The target is a pentapeptide repeat-containing protein from Salmonella enterica.

Target sequence: MNSADLSKILEEHKVWITSMHESGSRADLCGANLCGANLRGANLRDADLRGANLCGADLCDADLPDLTFVILGEKYFISITNGEYVRAGCQNHTVEEWRKYSKHEIAEMDGRKALKFYPRLLSIIDFYLGAGEWPDWVKNDGEE

Starting minibinder sequence: NKALIAMFRLILKNSENYSLEELEKVLKMMYKLYARQPSQELEDLIGRMERIADQKDDAEEEAREQHQ

Modelled complex:
């Protein structure tokens, strides 16, 4: 997404917020490529960021929608958007999908590195979004 | 594919000659084959290869701790 298009969306969203939803338009950034975007100071409260790519974005002083988190310092870039999508590296899936993958599906994503990280990803999801189901194969294999 | 299965068995037999990085590459090959041609034999070989990779991980962790 180019910066001019993003600026228009953000300005319409600002009007939407300040008019108490009477005018402007809610930011629709669902699935948007915001990699490296300048979002410094942006008001994205109540925006639709579901599945957006925020890798490398400048979020300093930004207001994000509820249940939206960017987690740095893990073995993969991780973001959670609108409590519904979790991005881990190149993989972008719903919370529901992440909790249901087979061992072989996770292995196909990034081999043993993904397999070793996956329980930690589920723990991160539980921490921010509340406890949910873990696949049986993770629970039986998680001691080591 | 029987040729690939034989290769994986040979790698397992000679596992101490392979680095963790090399075994990770072999495992990626095995995961791709399993996605196309699942079998109990391949699943067992994957499990054995993963255990060896885990052992090499543990040895690296132990060595790092001894330097602290």
């Amino acid at each position: 997404m180019n910066s001019a298009d993003l600026s228009k969306i953000l300005e319409e969203h600002k009007v939407w917020i300040t008019s108490m939803h009477e005018s402007g338009s809610r930011a629709d950034l669902c699935g948007a490529n915001l990699c490296g975007a300048n979002l410094r100071g942006a008001n994205l409260r109540d925006a639709d960021l579901r599945g957006a790519n925020l890798c490398g974005a400048d979020l300093c002083d930004a207001d994000l929608p509820d249940l939206t988190f960017v987690i740095l310092g893990e073995k993969y870039f991780i973001s959670i958007t609108n409590g519904e999508y979790v991005r881990a590296g190149c993989q972008n899936h719903t919370v529901e999908e992440w909790r249901k993958y087979s061992k072989h599906e996770i292995a196909e994503m990034d081999g043993r590195k993904a397999l070793k990280f996956y329980p930690r990803l589920l723990s991160i999801i539980d921490f921010y979004l509340g406890a949910g189901e873990w696949p049986d194969w993770v629970k039986n294999d998680g001691e080591e | 594919n029987k040729a690939l299965i034989a290769m994986f068995r040979l790698i397992l037999k000679n596992s101490e000659n392979y680095s963790l990085e090399e075994l990770e590459k072999v495992l990626k090959m095995m995961y791709k084959l399993y996605a196309r041609q699942p079998s109990q034999e391949l699943e067992d070989l994957i499990g054995r290869m993963e255990r060896i990779a885990d052992q090499k991980d543990d040895a690296e962790e132990e060595a790092r701790e001894q330097h602290q």

Every structure and binding outcome described here is a computational prediction, not a measurement.

Problem: Should the binder substitutions E to Y at position 50 and D to E at position 57 be avoided?

Solution: No, they boost predicted binding, and both carry forward. On the binder's third helix, E50 forms a salt bridge with target K103, whereas Y50 lies against target R112, plausibly because an aromatic ring suits arginine's flat charged group. E57 keeps the salt bridges to target R112 and K116, and binder D54 now pairs with K116 too. Binder K28 shifts its packing from target G111 to D110. Either substitution could account for the gain.

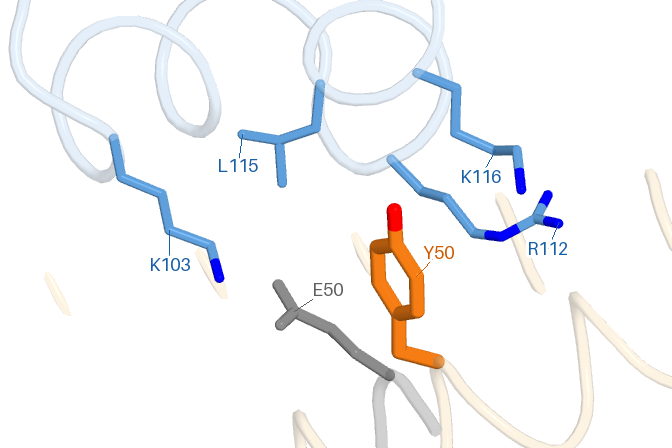
E to Y at position 50, with the old side chain gray, the new one orange, and target K103, R112, L115 and K116 blue. Throughout, dashed lines are the polar contacts of just the one model drawn; the description keeps to bonds found in a majority of the models.

Problem: Might a variant with Y to F at position 34 and Y to E at position 50 bind more poorly?

Solution: Yes, poorer binding is expected, so neither is kept. On the binder's second helix, Y34 rests against target H104, while F34, lacking only the hydroxyl, finds no lasting partner. Position 50 trades target R112 for its old salt bridge to K103, and binder K28 stops packing against target D110. The restored charge pair seems not to repay the lost packing.

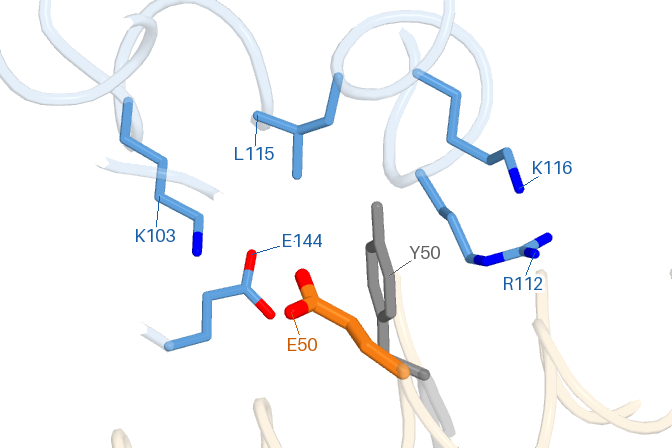
Y to E at position 50, with target K103, R112, L115 and K116.

Problem: Do Y to T at position 34 and E to L at position 57 compromise recognition of the target?

Solution: Yes, predicted recognition suffers badly, and no reliable binding arrangement emerges. Threonine may be too short to reach target H104 as tyrosine does, and uncharged leucine cannot replace the salt bridges to target R112 and K116.

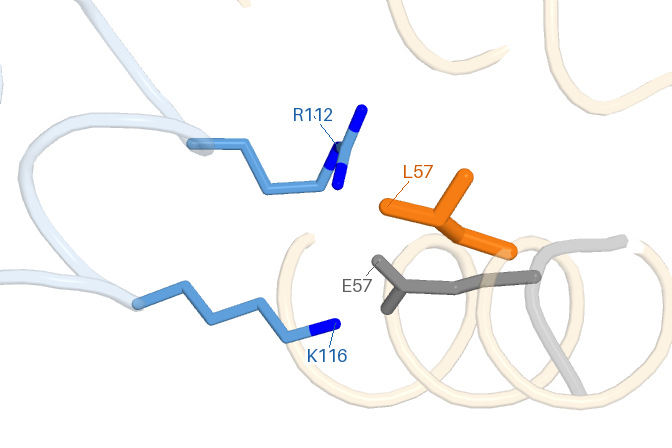
E to L at position 57, with target R112 and K116.

Problem: Would L to E at position 10 and K to L at position 28 help or hurt the interaction?

Solution: They are predicted to help, and this variant becomes the best design so far. Binder L28 gives up lysine's salt bridge to target D110 but nestles against both D110 and G111. Glycine leaves the backbone of this target loop exposed, which may suit a nonpolar neighbor. Binder E24 also gains contact with target K113. Position 10, on the first helix, has no consistent target contact before or after, though an indirect contribution remains possible.

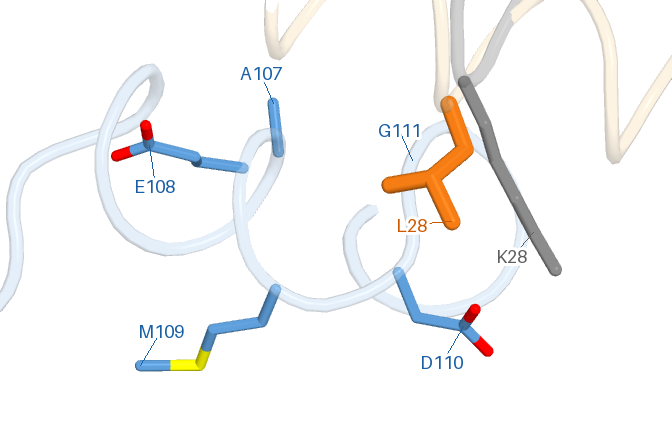
K to L at position 28, with the target stretch from A107 to G111.

Problem: Is the effect on affinity of L to I at position 28 and Y to W at position 31 the same kind of question as any other aromatic exchange? Start with a different pair: are Y to I at position 34 and D to Y at position 54 enhancing, neutral or detrimental?

Solution: The substitutions at positions 34 and 54 are strongly detrimental in the model, which cannot place the binder with confidence. They remove the ring that meets target H104 and an acid that pairs with target R112 and K116. Either loss could be responsible.

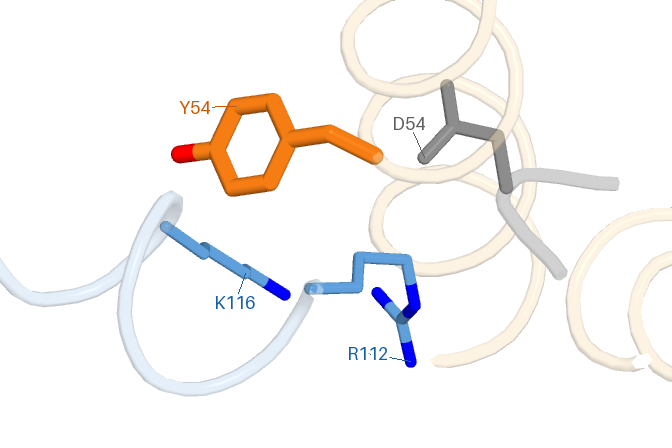
D to Y at position 54, with target R112 and K116.

Problem: Should L to I at position 28 with Y to W at position 31 be avoided?

Solution: Yes, predicted binding drops sharply, leaving no convincing complex. In the best design so far, Y31 lies across target A107, G111 and L115, with binder L28 alongside on target D110 and G111. A larger ring, or a side chain that branches closer to the backbone, may fit this surface poorly.

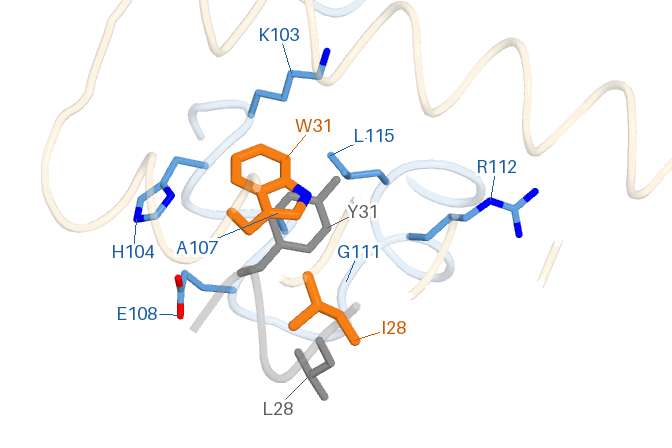
Y to W at position 31 and L to I at position 28, with target residues including A107, G111 and L115.

Problem: Might A to P at position 53 and D to Q at position 54 be expected to weaken binding?

Solution: Yes, much poorer binding is expected, and the binder's placement becomes uncertain. Binder A53 normally touches target R112, and proline is likely to distort the helix there. Glutamine at 54 is polar but lacks the charge that pairs aspartate with target R112 and K116.

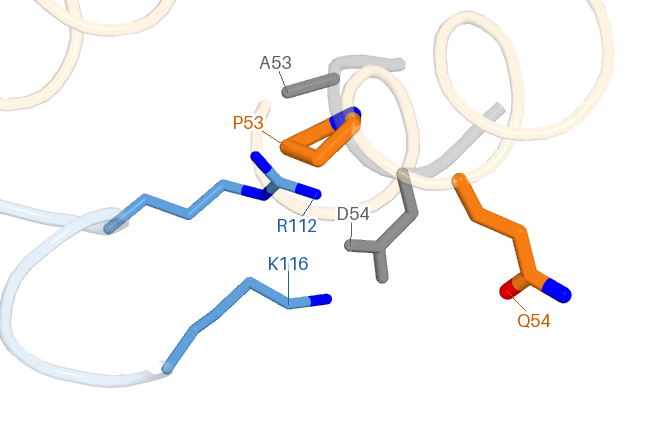
D to Q at position 54 and A to P at position 53, overlaid on the earlier design's pose beside target R112 and K116.

Problem: Does combining E to Y at position 24 with Y to V at position 31 compromise recognition?

Solution: Yes, severely, according to a prediction that finds no dependable docking. Tyrosine cannot reproduce the salt bridge from binder E24 to target R112, and valine is probably too small to span target A107, G111 and L115.

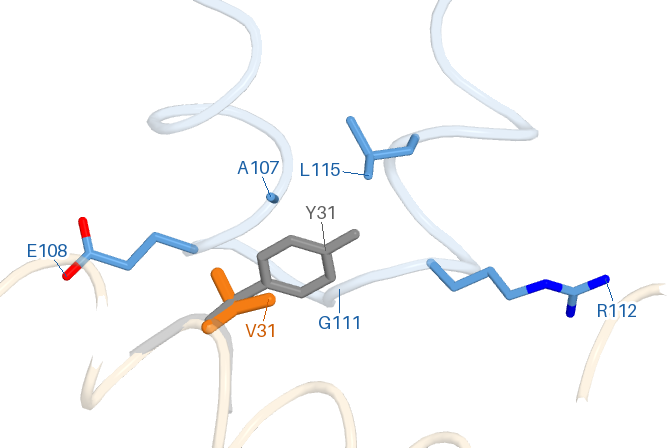
Y to V at position 31, overlaid on the earlier pose with target A107, G111 and L115.

Problem: Would L to V at position 28 and A to E at position 53 help or hurt?

Solution: They hurt modelled binding greatly, and no clear bound arrangement remains. Valine has less reach than leucine toward target D110 and G111. Glutamate near target R112 looks attractive by charge, but it may need more room than alanine's spot offers.

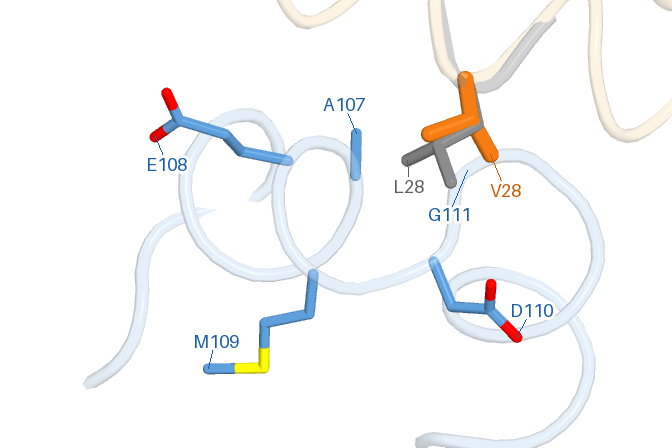
L to V at position 28, overlaid on the earlier pose with target D110 and G111.

Problem: Are A to V at position 35 and A to L at position 53 enhancing, neutral or detrimental for affinity?

Solution: Highly detrimental to computed affinity, with no trustworthy complex. Binder A35 sits against target E108, and binder A53 against target R112. Small side chains may let the helices approach closely, so extra bulk at either site could hold the proteins apart.

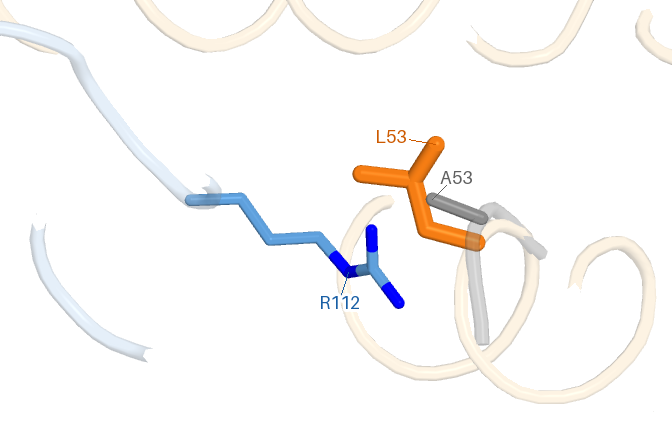
A to L at position 53, overlaid on the earlier pose with target R112.

Problem: Should E to R at position 24 and L to E at position 28 be avoided?

Solution: Yes, predicted binding falls steeply, and the model cannot settle on a placement. Charge repulsion is a likely cause: arginine replaces an acid paired with target R112, while glutamate replaces a leucine lying against the target's acidic D110.

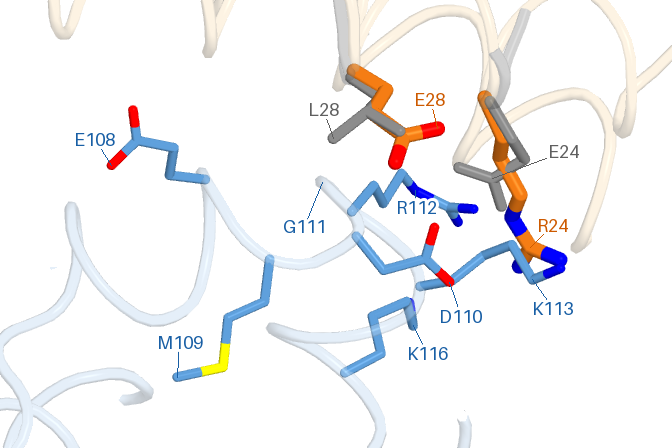
L to E at position 28 and E to R at position 24, overlaid on the earlier pose with target D110, G111, R112 and K113.

Problem: Might a variant with E to A at position 21 and E to Y at position 57 bind more poorly?

Solution: Yes, far poorer binding is expected. Binder E21 only grazes target K113, and alanine loses that touch. The larger change is at 57, where salt bridges to target R112 and K116 give way to a tyrosine that merely brushes R112. Binder L28 also loses contact with target G111.

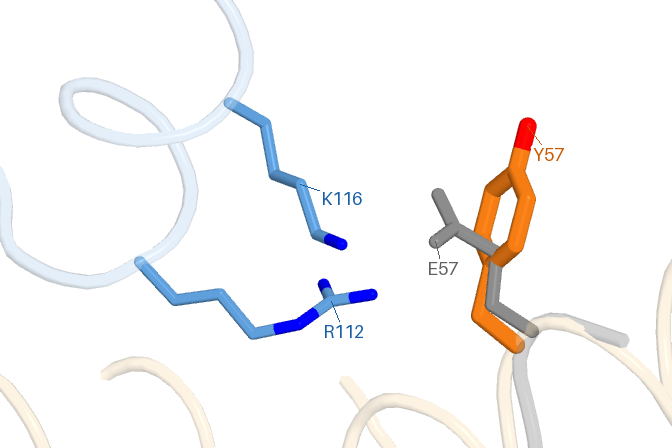
E to Y at position 57, with target R112 and K116.

Problem: Does E to M at position 21, again with E to Y at position 57, compromise recognition?

Solution: Yes, predicted recognition is again much weaker. Methionine makes no stable target contact, the salt bridges at 57 disappear, and binder L28 leaves target G111. New packing between binder Y50 and target K116 does not compensate. The shared loss of binder E57 is the likeliest explanation, although both variants also remove the acid at 21.

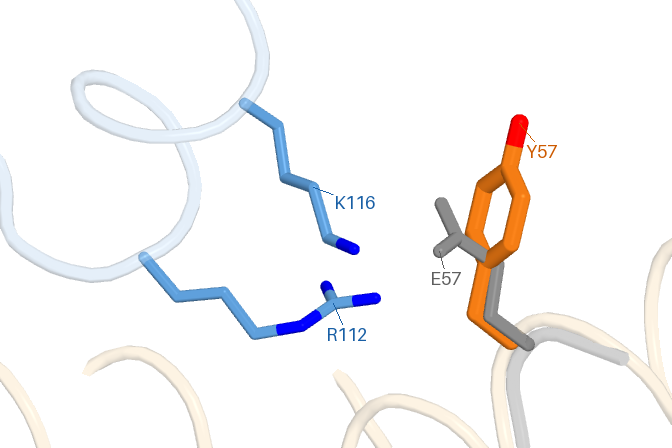
E to Y at position 57 in this variant, beside target R112 and K116.

Problem: Would L to D at position 27 and Y to M at position 31 help or hurt the interaction?

Solution: They are expected to hurt a great deal, and the bound geometry is unresolved. Binder L27 leans on target R112, and aspartate, despite its complementary charge, offers little nonpolar surface. Flexible methionine may also be a poor stand-in for the flat ring over target A107, G111 and L115.

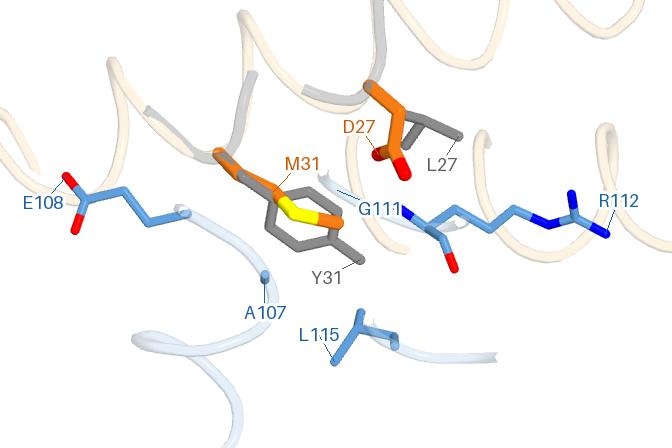
Y to M at position 31 and L to D at position 27, overlaid on the earlier pose with target A107, G111, R112 and L115.

Problem: How would you classify L to K at position 27 with Y to R at position 34: enhancing, neutral or detrimental?

Solution: Very detrimental to predicted affinity, with no credible docking. Side chains that pack against target R112 and H104, respectively, both become positively charged. That probably suits a site rich in lysine and arginine badly.

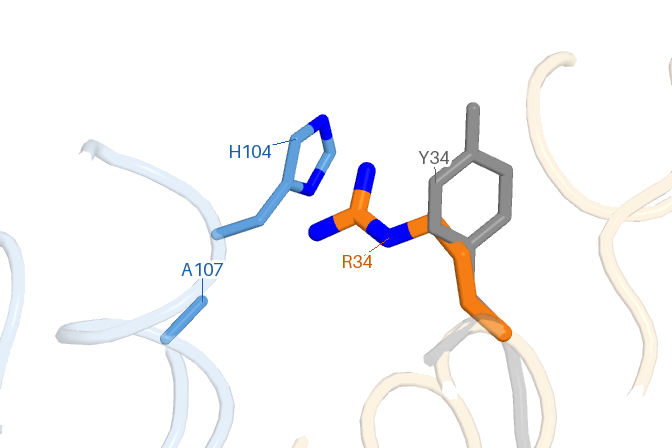
Y to R at position 34, overlaid on the earlier pose with target H104 and A107.

Problem: Should Y to E at position 50 together with A to I at position 53 be avoided?

Solution: Yes, computed binding plunges, and the binder has no well-defined position. Both original residues touch target R112. The earlier variant that restored E50 still docks, which casts suspicion on bulky isoleucine at 53, but the two variants differ elsewhere too.

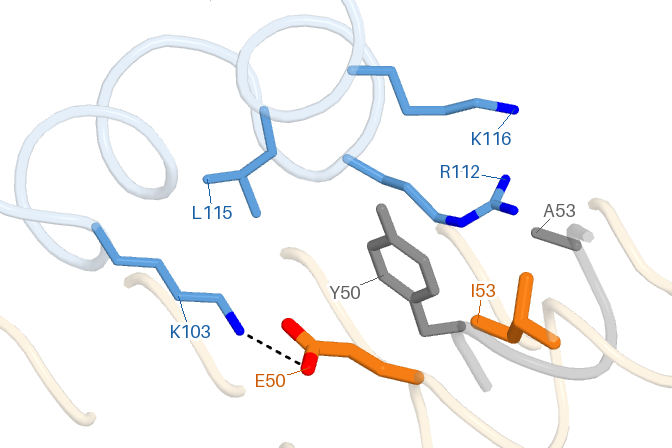
Y to E at position 50 and A to I at position 53, with target K103, R112, L115 and K116.

Problem: Might E to N at position 24 and A to M at position 35 weaken binding?

Solution: Yes, poorer binding is expected. Binder N24 still lies against target R112, but a hydrogen bond replaces the salt bridge and the contact with target K113 goes. Binder M35 keeps target E108 and also reaches H104, so a larger, flexible side chain can fit here. The lost charge may outweigh that added packing.

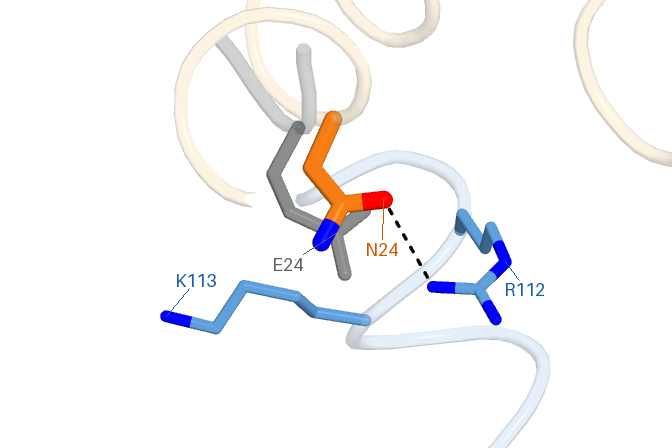
E to N at position 24, with target R112 and K113.

Problem: Do A to Y at position 35 and Y to R at position 50 compromise recognition?

Solution: Yes, modelled recognition is heavily compromised, and no reliable complex forms in the prediction. A rigid ring at 35 may crowd target E108, while arginine at 50 puts positive charge where tyrosine meets target R112.

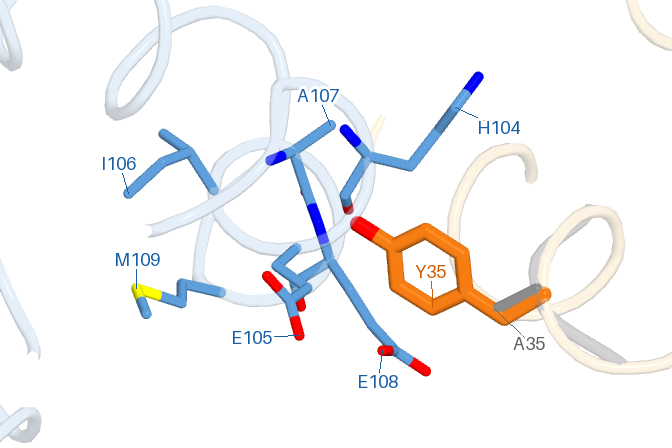
A to Y at position 35, overlaid on the earlier pose with the target stretch from H104 to M109.

Problem: Would L to F at position 27 and Y to H at position 31 help or hurt?

Solution: They hurt predicted binding severely. Binder F27 keeps target R112 and adds G111 and L115. Binder H31 loses those last two, keeps target A107, and packs and hydrogen bonds with target H104. Binder Y50 gains target L115, but binder E24, L28 and A35 lose their packing against target K113, D110 and E108, respectively. The new contacts seem to come at the expense of the surrounding fit, though they do not clearly explain so large a drop.

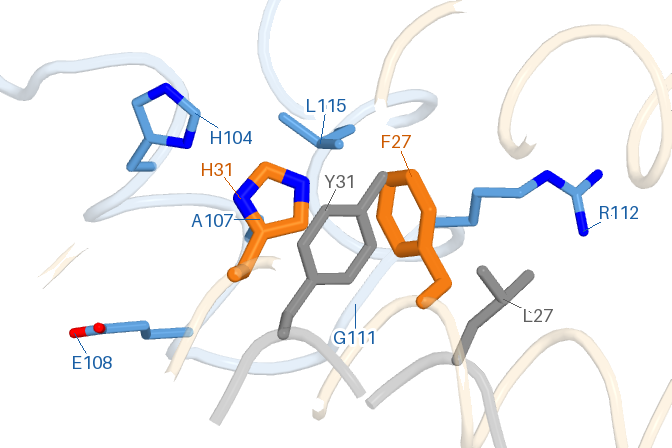
Y to H at position 31 and L to F at position 27, with target H104, A107, G111, R112 and L115.

The best design overall is the fourth variant, which carries L to E at position 10, K to L at position 28, E to Y at position 50 and D to E at position 57. It is predicted to bind far better than the starting design, and its interface is modelled with confidence.

Final sequence: NKALIAMFREILKNSENYSLEELEKVLLMMYKLYARQPSQELEDLIGRMYRIADQKEDAEEEAREQHQ

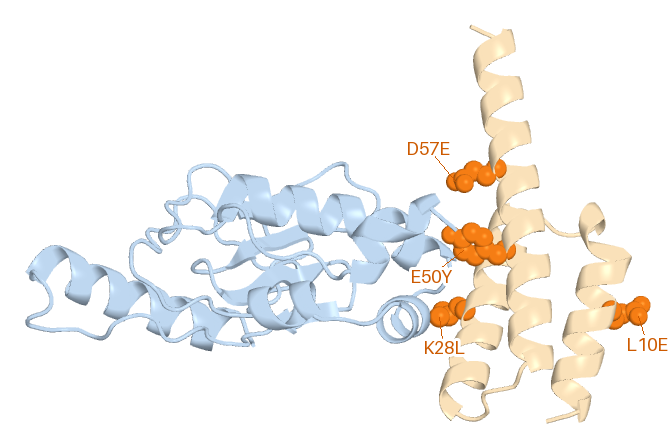
The final complex, with the target pale blue, the binder pale orange and the side chains that differ from the start as orange spheres.

So what does this target want from a binder? The predictions favor surrounding target R112 with both negative charge and close packing. Acids at binder positions 24, 54 and 57 supply the salt bridges, with D54 and E57 also engaging target K116, while binder L27, Y50 and a small A53 supply the packing. Along the binder's second helix, they favor leucine at 28 against the target's D110 and G111 loop, tyrosine at 31 across target A107, G111 and L115, tyrosine at 34 against target H104, and alanine at 35 beside target E108.

The predictions disfavor removing those acids, bringing positive charge near target R112, putting proline or a larger residue at binder position 53, and exchanging the interface tyrosines or leucines, even for close relatives. Because the substitutions all come in pairs, these preferences are inferred from patterns across variants, and no single substitution's effect is isolated.